An antibody binding this site has to cover exposed aromatic rings while also satisfying the serines, glutamines and charged side chains around them. The surface is mostly helical and belongs to a sigma-70 family RNA polymerase sigma factor from Enterococcus.

The target sequence is: MKFLNNSIRIVDPLLFNALSQLKENKRQIILLFYFCGFNDREIAELNHMSISGVWYQRQVAIKEMRRYLEGKHYE

The starting antibody Fv is: VH: QVQLQESGPGLVAPSQSLSITCTVSGFSLTTSAVNWVRQPPGKGLEWLGMILYNGDTDYNSALKSRLSISKDNSKSQVFLKMNSLHTDDTARYYCARVTSQGLDYWGQGTTVTVSS VL: DIVLTQSPASLSASVGETVTITCRASGNVNSFLAWYQQKQGKSPQLLVYYADNLADGVPSRFSGSGSGTQYSLKINSLQPDDFGSYYCQHHFDGMTFGGGTKLEIK

Computed backbone of the complex, before any changes:
């Protein structure tokens, strides 16, 4: 998965698919936070957003990924 | 049971500072975020600011210079401080929990009147 | 700063009618928008989050819709208990509220 002029390697196919189903803005926040080590304040600065906006969008993204992964568990 | 309860001074003079305490139960401040919202009499809701699980804050830009939000995780308390009060700051002040579902639990609110 | 403009500011309707309240954002909020109900003398209550998801315990006669800059709350088959004020709030960049819509019985 390409991100910030680099490739982030997602080995787990379920995680790769969960990330891929997110809209670009939410996926970017997840990758910055969980894979690149940025916090919500730093992401807000990078994206010219409020801290509250970044935090909330990250919560929604996590819920969407969890829902996707739970759906695949029952398949 | 998730509960939030605001406690404030009731009456405050102009130019003084407002301090309100939100006491929470049924959830942890180390895993959740809390918003402050106010409502002037007969008017709409106004977002004041937010404190995250890690203590980072975000404020309404119009009020940012006068606001400070802090918390004490061990006491399950969130604090709102507003400096340089005006009579227009007369309102009911609420705290509310924030999750991916928005502001899902609200306190009863506490009325603050700013008057000489 | 994103500004939310609600329409109408006030509305009179009869029990059993269907009403629609709109919320227009000054910029794209990407469905990061919630709706709240506030009954007279009570704290606000969450109705809808992420534009079109009903909060737990909210009757199915409430529904949210919209995307981008335009969002709506629809209330089918109005009940006496639905009186009060309705507010939209975005969570895209800050967490500001719309000006509100007051719903009164005709």
């Amino acid at each position: 998965m390409k991100f910030l002029n680099n490739s982030i390697r997602i080995v787990d196919p379920l995680l790769f698919n969960a990330l891929s189903q997110l809209k670009e803005n939410k996926r970017q926040i997840i990758l910055l936070f969980y894979f690149c080590g940025f916090n919500d304040r730093e992401i807000a600065e990078l994206n010219h957003m409020s801290i509250s906006g970044v935090w909330y969008q990250r919560q929604v993204a996590i819920k969407e990924m969890r829902r996707y992964l739970e759906g695949k568990h029952y398949e | 049971q998730v509960q939030l309860q605001e406690s404030g001074p009731g009456l405050v003079a102009p130019s003084q500072s407002l301090s309100i305490t939100c006491t929470v139960s049924g959830f942890s401040l180390t895993t959740s975020a809390v918003n402050w919202v106010r409502q002037p009499p007969g008017k709409g809701l106004e977002w004041l600011g937010m404190i995250l699980y890690n203590g980072d804050t975000d404020y309404n830009s119009a009020l940012k210079s006068r606001l400070s939000i802090s918390k004490d995780n061990s006491k399950s308390q969130v604090f709102l401080k507003m400096n340089s009060l005006h009579t227009d700051d007369t309102a009911r002040y609420y705290c509310a929990r924030v999750t991916s579902q928005g502001l899902d639990y609200w306190g009863q609110g506490t009325t603050v009147t700013v008057s000489s | 700063d994103i500004v939310l403009t609600q329409s109408p500011a006030s509305l009179s309707a009869s029990v059993g009618e269907t009403v629609t309240i709109t919320c227009r954002a000054s910029g794209n909020v990407n469905s990061f928008l919630a709706w709240y109900q506030q009954k007279q003398g009570k704290s606000p209550q969450l109705l809808v989050y992420y534009a079109d998801n009903l909060a737990d315990g909210v009757p199915s006669r409430f529904s949210g819709s919209g995307s981008g800059t335009q969002y709506s709350l629809k209330i089918n088959s109005l009940q006496p208990d639905d009186f009060g004020s309705y507010y939209c709030q975005h969570h895209f960049d800050g967490m500001t509220f719309g000006g509100g819509t007051k719903l009164e019985i005709k």

All structures here are predicted, and each verdict on binding is computed from them rather than measured. Antibody residues carry HC or LC for the heavy or light chain and are numbered sequentially along each; residues without a prefix belong to the target.

At the outset, the heavy chain surrounds Trp55, both chains meet Tyr56, and HC Asp58 joins the third light-chain loop in hydrogen bonding to the stretch from Ser50 to Ser52.

Applied to the starting design, HC L52I with LC F32R and G94F favors predicted binding. LC Arg32 gives up the phenylalanine's contacts with Lys26 and Val60, but stays against Tyr56 and Gln57 and hydrogen bonds to the latter, which LC Phe92 releases. HC Ile52 keeps Trp55 and trades Ile51 for Asp40, while LC Phe94 adds packing to an existing backbone bond with Ser50. Nearby, HC Tyr53 reaches Phe33 and HC Asp56 reaches Arg41. No single mutation can take the credit, and all three carry forward in the new incumbent.

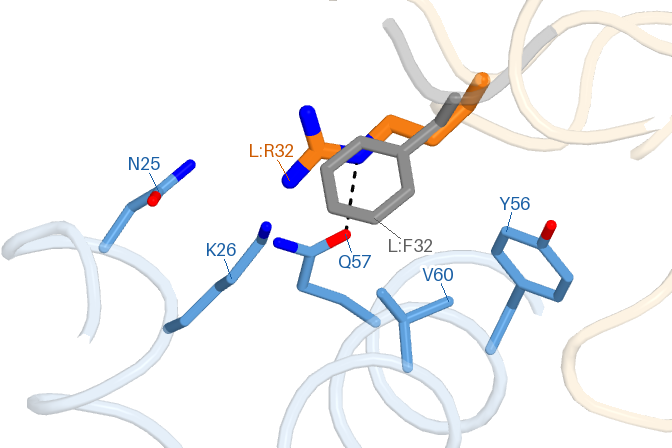
LC F32R beside Lys26, Tyr56 and Gln57, with the old side chain gray, the new one orange and target residues blue. Throughout, dashed lines are the polar contacts of just the one model drawn; only those that persist from model to model count as bonds in the text.

Between the incumbent and a variant with HC T99N, LC R32P and LC Y50F, the better predicted binder is the incumbent. LC Pro32 retains Tyr56 but loses Gln57, and removing the hydroxyl of LC Tyr50 removes its hydrogen bond to Lys26. HC position 99 is marginal to the interface either way, so I suspect the light-chain changes.

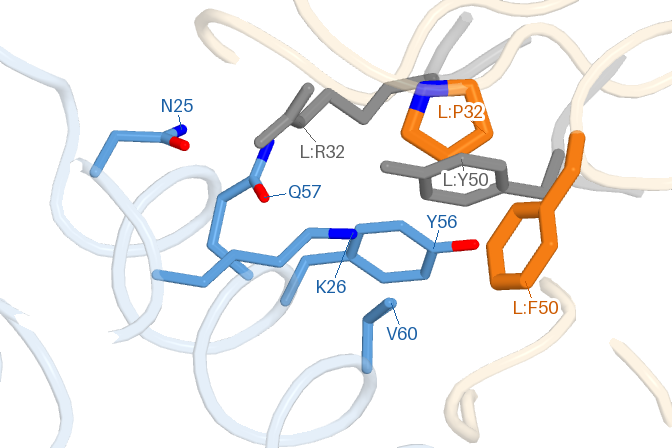
LC R32P and Y50F near Lys26, Tyr56, Gln57 and Val60.

As I read the predictions, HC D58L with LC Y49T is a large loss for binding. The variant cannot be placed reliably on the target, so only the old contacts can guide us. LC Tyr49 merely grazes Lys63, whereas HC Asp58 hydrogen bonds to Ser52 and to the backbone of Ile51 and Ser52. A leucine side chain cannot accept such bonds, which makes it the likelier cause.

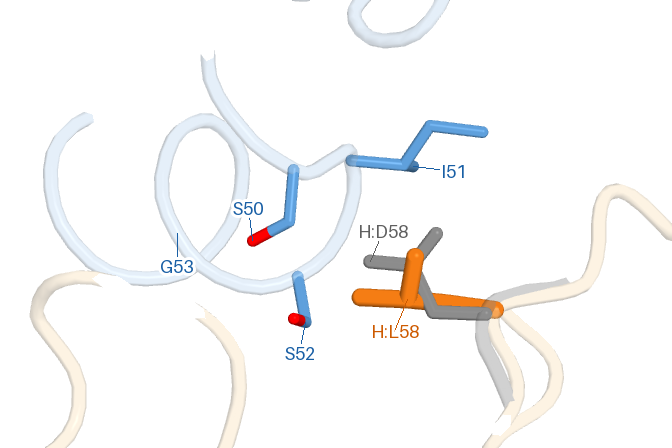
HC D58L, overlaid on the incumbent's pose beside Ser50, Ile51 and Ser52.

Incorporating HC S100Y with LC H91L and F94G is expected to boost affinity. HC Tyr100 preserves the serine's backbone bond to Tyr56 and its packing against Gln59 and Val60, and extends along the helix to Lys63. LC Leu91 lies against Tyr56 as the histidine does. Back as glycine, LC position 94 loses its packing on Ser50 but bonds through its backbone to Ser52 as well as Ser50. Broader coverage of the helix plausibly helps, although nothing isolates it. This variant becomes the incumbent.

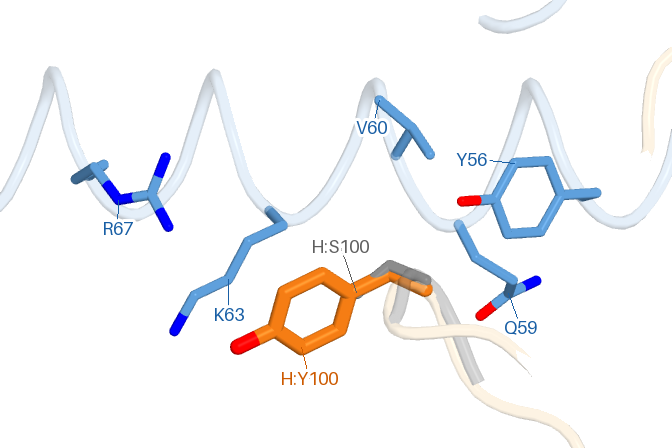
HC S100Y alongside Tyr56, Gln59, Val60 and Lys63.

Applied to this incumbent, HC D58N and Y100F with LC F92Y strongly disfavor predicted binding. No dependable complex emerges. LC Phe92 is only lightly engaged beforehand, and the bond from HC Tyr100 to Tyr56 uses backbone that phenylalanine also has. Suspicion therefore returns to HC Asp58: asparagine keeps its shape but removes the charge and turns an acceptor into a donor, which may suit the Ser50 to Ser52 stretch poorly.

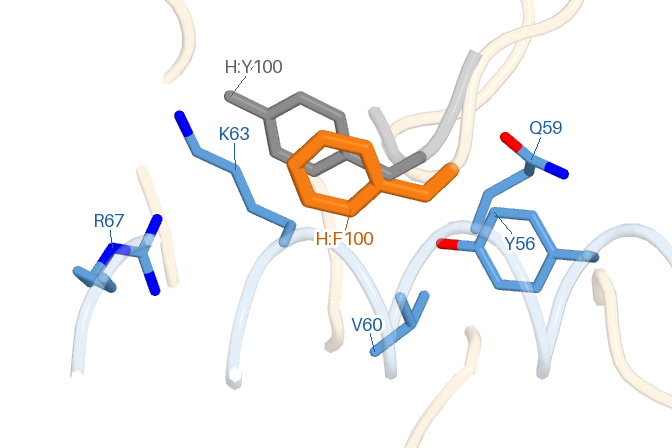
HC Y100F, overlaid on the incumbent's pose near Tyr56, Gln59, Val60 and Lys63.

Of the incumbent and the variant carrying HC M50T and LC R32D, the better modelled binder is the variant. LC Arg32 holds a positive charge close to Lys26; aspartate replaces that likely repulsion with a salt bridge, keeping Tyr56 while giving up Gln57. The smaller HC Thr50 retains Ser52 but loses Trp55, and HC Ile52 shifts from Asp40 toward Ile51 and Ser52. The charge reversal is an attractive explanation, though the heavy-chain repacking may contribute too. Both mutations are kept.

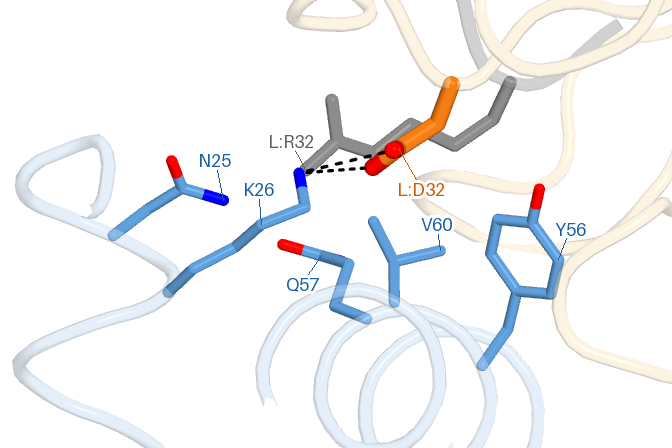
LC R32D with Lys26, Tyr56 and Gln57.

By the computed result, HC I52S and Y100E with LC F92S amount to a large loss for binding. HC Glu100 keeps the tyrosine's contacts and even forms a salt bridge with Lys63. However, HC Ser52 loses Trp55 and scarcely reaches Ile51 or Ser52, while LC Ser92 keeps its backbone bond to Gln57 but no longer packs there or on Met49. Hydrogen bonds to Asp40 and Asn25 also disappear. Apparently a new charge pair cannot make up for these losses.

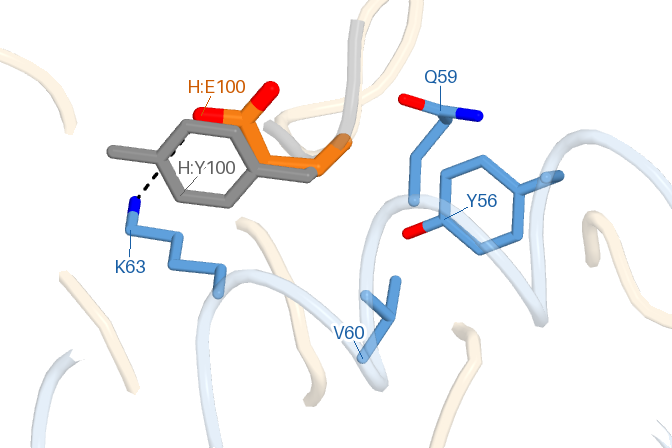
HC Y100E next to Tyr56, Gln59, Val60 and Lys63.

Introducing LC D32L, L91F and D93N is predicted to reduce affinity. LC Phe91 still meets Tyr56, and LC Asn93 preserves the contacts with Met49 and the Ser50 backbone. The conspicuous change is LC Leu32, which gains packing on Gln57 but forfeits the Lys26 salt bridge, while LC Asn30 lets go of Lys23 and Asn25. A new hydrogen bond from LC Tyr50 to Lys26 seems insufficient compensation.

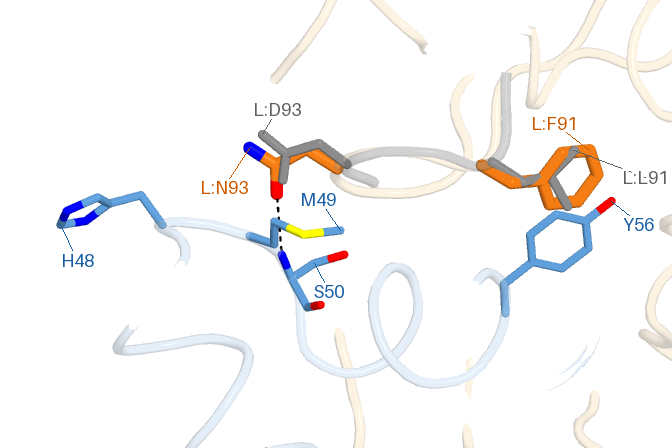
LC D93N and L91F with Met49, Ser50 and Tyr56.

Made in the incumbent, HC D56E and Y100L with LC N30Y disfavor modelled binding. HC Glu56 maintains the salt bridge to Arg41. HC Leu100 holds Tyr56 and Lys63 but loses Gln59 and Val60, perhaps because a branched side chain covers the helix less well than a ring. LC Tyr30 exchanges hydrogen bonds with Lys23 and Asn25 for packing on Asn25 and a backbone bond to Lys26. HC Tyr53 also loses its bond to Asp40, so the cost may be spread out.

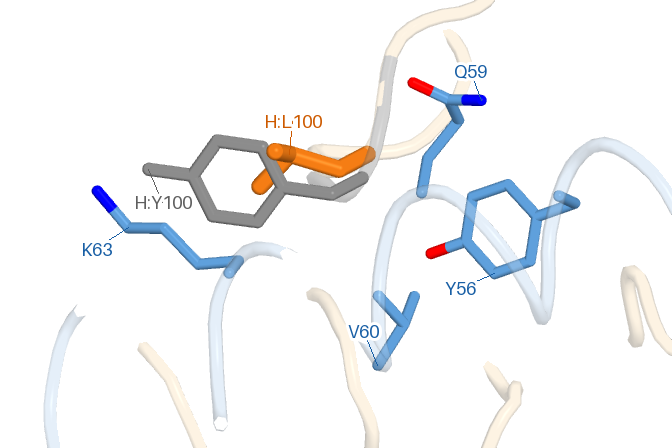
HC Y100L beside Tyr56, Gln59, Val60 and Lys63.

Set against a variant with HC I52R, HC G102Y and LC S31N, the incumbent is by far the better predicted binder. The variant has no trustworthy docking arrangement. HC Ile52 nestles among Ile51, Ser52 and Trp55, where a long, charged arginine probably fits badly. Still, added bulk at HC Gly102, near Tyr56, or disturbance of the bond from LC Ser31 to Lys23 could also matter.

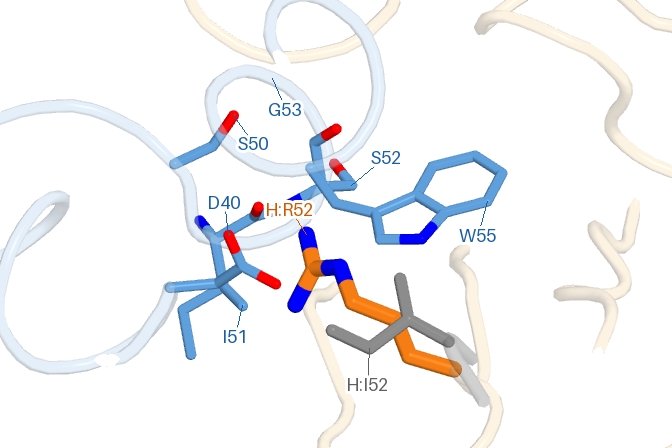
HC I52R, overlaid on the incumbent's pose among Asp40, Ile51, Ser52 and Trp55.

The way I see it, the combination of LC D32L, Y50R and L91I is a predicted loss for binding. LC Ile91 keeps Tyr56, but LC Leu32 again sacrifices the Lys26 salt bridge, and again the LC Asn30 hydrogen bonds vanish. LC Arg50 retains Val60 while losing the tyrosine's contact with Lys26 and bond to Glu64, and it brings positive charge near Arg67. I infer a poorer electrostatic match along this edge.

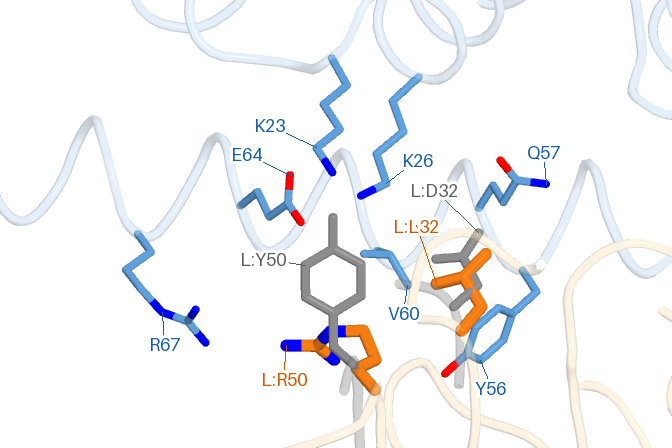
LC Y50R and D32L near Lys26, Val60, Glu64 and Arg67.

Incorporating HC I52V with LC N30S and S31Y leaves predicted affinity about the same. HC Val52 loses Ile51 but still touches Ser52 and Trp55. LC Ser30 keeps the hydrogen bond to Asn25 and moves its backbone bond from Lys23 to Lys26, while LC Tyr31 rests against Lys23 instead of bonding to it. These look like roughly even exchanges, and the incumbent stays.

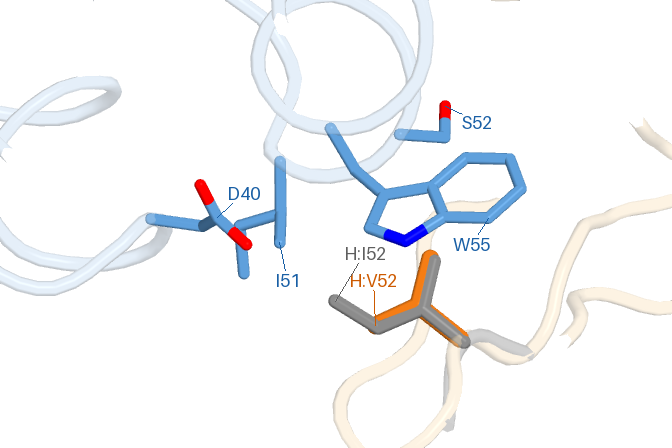
HC I52V with Asp40, Ile51, Ser52 and Trp55.

Applied to the incumbent, HC A33F and Y100D with LC N30S strongly disfavor computed binding. HC Phe33 keeps the alanine's contact with Trp55 and adds Ser52, but HC Ile52 and HC Val98 both lose the tryptophan, suggesting that the new ring crowds them out. HC Asp100 forms a salt bridge with Lys63 yet abandons Gln59 and Val60. LC Ser30, tolerated in the preceding variant, makes only glancing contacts here.

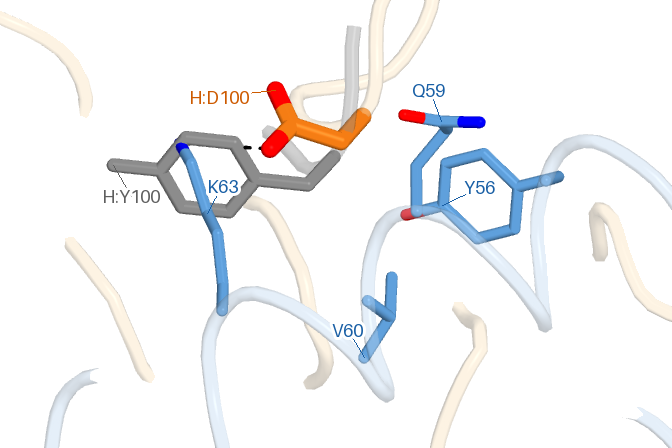
HC Y100D alongside Tyr56, Gln59, Val60 and Lys63.

Between the incumbent and the variant with LC L91V and D93P, the predictions favor the incumbent by a wide margin. The variant's position on the target is uncertain. LC Asp93 lies against Met49 and bonds to the Ser50 backbone; proline would remove that polar side chain and could reshape the loop. Valine at LC position 91 may also fall short of Tyr56, and the two effects cannot be separated.

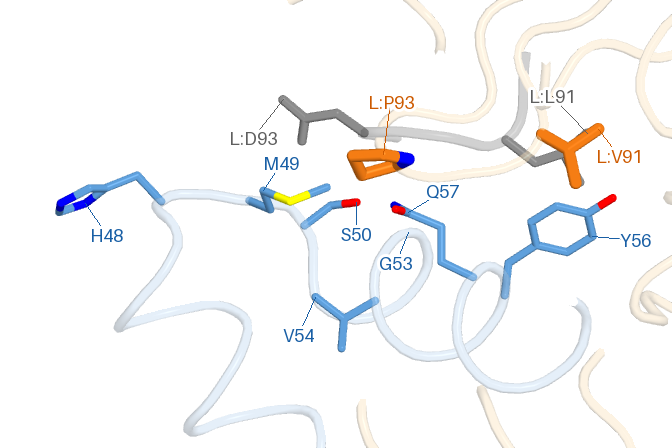
LC D93P and L91V, overlaid on the incumbent's pose near Met49, Ser50 and Tyr56.

To my eye, LC N30D with S31G is essentially a non-event for predicted binding. LC Asp30 keeps the backbone bond to Lys23 and trades the Asn25 hydrogen bond for a salt bridge with Lys26, while LC Gly31 loses the serine's bond to Lys23. Gains and losses seem to cancel, so the incumbent is retained.

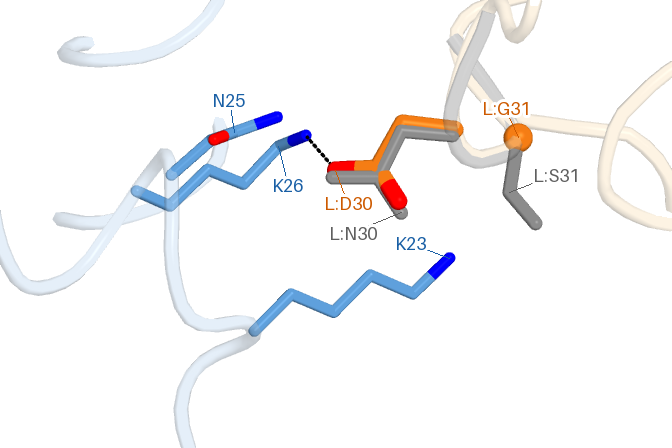
LC N30D and S31G beside Lys23, Asn25 and Lys26.

The best design overall carries HC M50T, L52I and S100Y with LC F32D and H91L. It is predicted to bind far better than the start, with a confidently modelled interface.

Its sequence is: VH: QVQLQESGPGLVAPSQSLSITCTVSGFSLTTSAVNWVRQPPGKGLEWLGTIIYNGDTDYNSALKSRLSISKDNSKSQVFLKMNSLHTDDTARYYCARVTYQGLDYWGQGTTVTVSS VL: DIVLTQSPASLSASVGETVTITCRASGNVNSDLAWYQQKQGKSPQLLVYYADNLADGVPSRFSGSGSGTQYSLKINSLQPDDFGSYYCQHLFDGMTFGGGTKLEIK

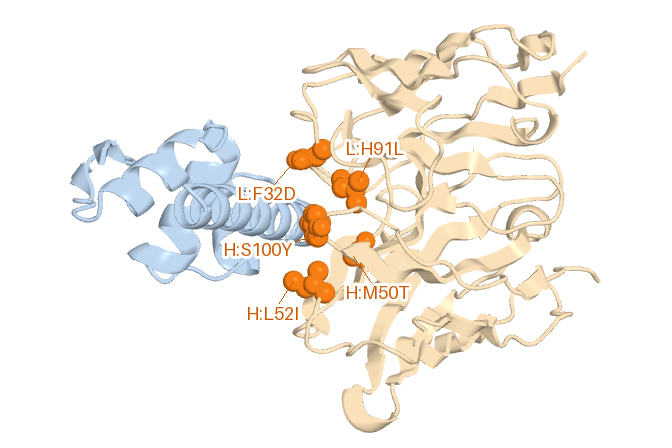
The whole final complex, with the target pale blue, the antibody pale orange and side chains that differ from the start as orange spheres.

Because the mutations come in groups, preferences at single positions remain inferences. The predictions favor compact hydrophobic packing around Trp55, with a small HC Ala33, isoleucine or valine at HC position 52, and HC Tyr53 and HC Val98 alongside. They favor LC Leu91 against Tyr56, LC Phe92 over Met49 and Gln57, and HC Tyr100 spanning Gln59, Val60 and Lys63. Around that core they favor carboxylates: HC Asp58 at Ile51 and Ser52, LC Asp93 at Ser50, HC Asp56 at Arg41 and LC Asp32 at Lys26. LC Tyr50 supplies a hydroxyl for Glu64, while LC positions 30 and 31 allow some variety.

The changes to avoid, on these predictions, are neutralizing HC Asp58, crowding Trp55, making HC position 52 polar, and putting proline in the light-chain contact loops. Positive charge near Lys26 or Arg67 also looks unfavorable, as does giving up packing in exchange for a salbridge to Lys63.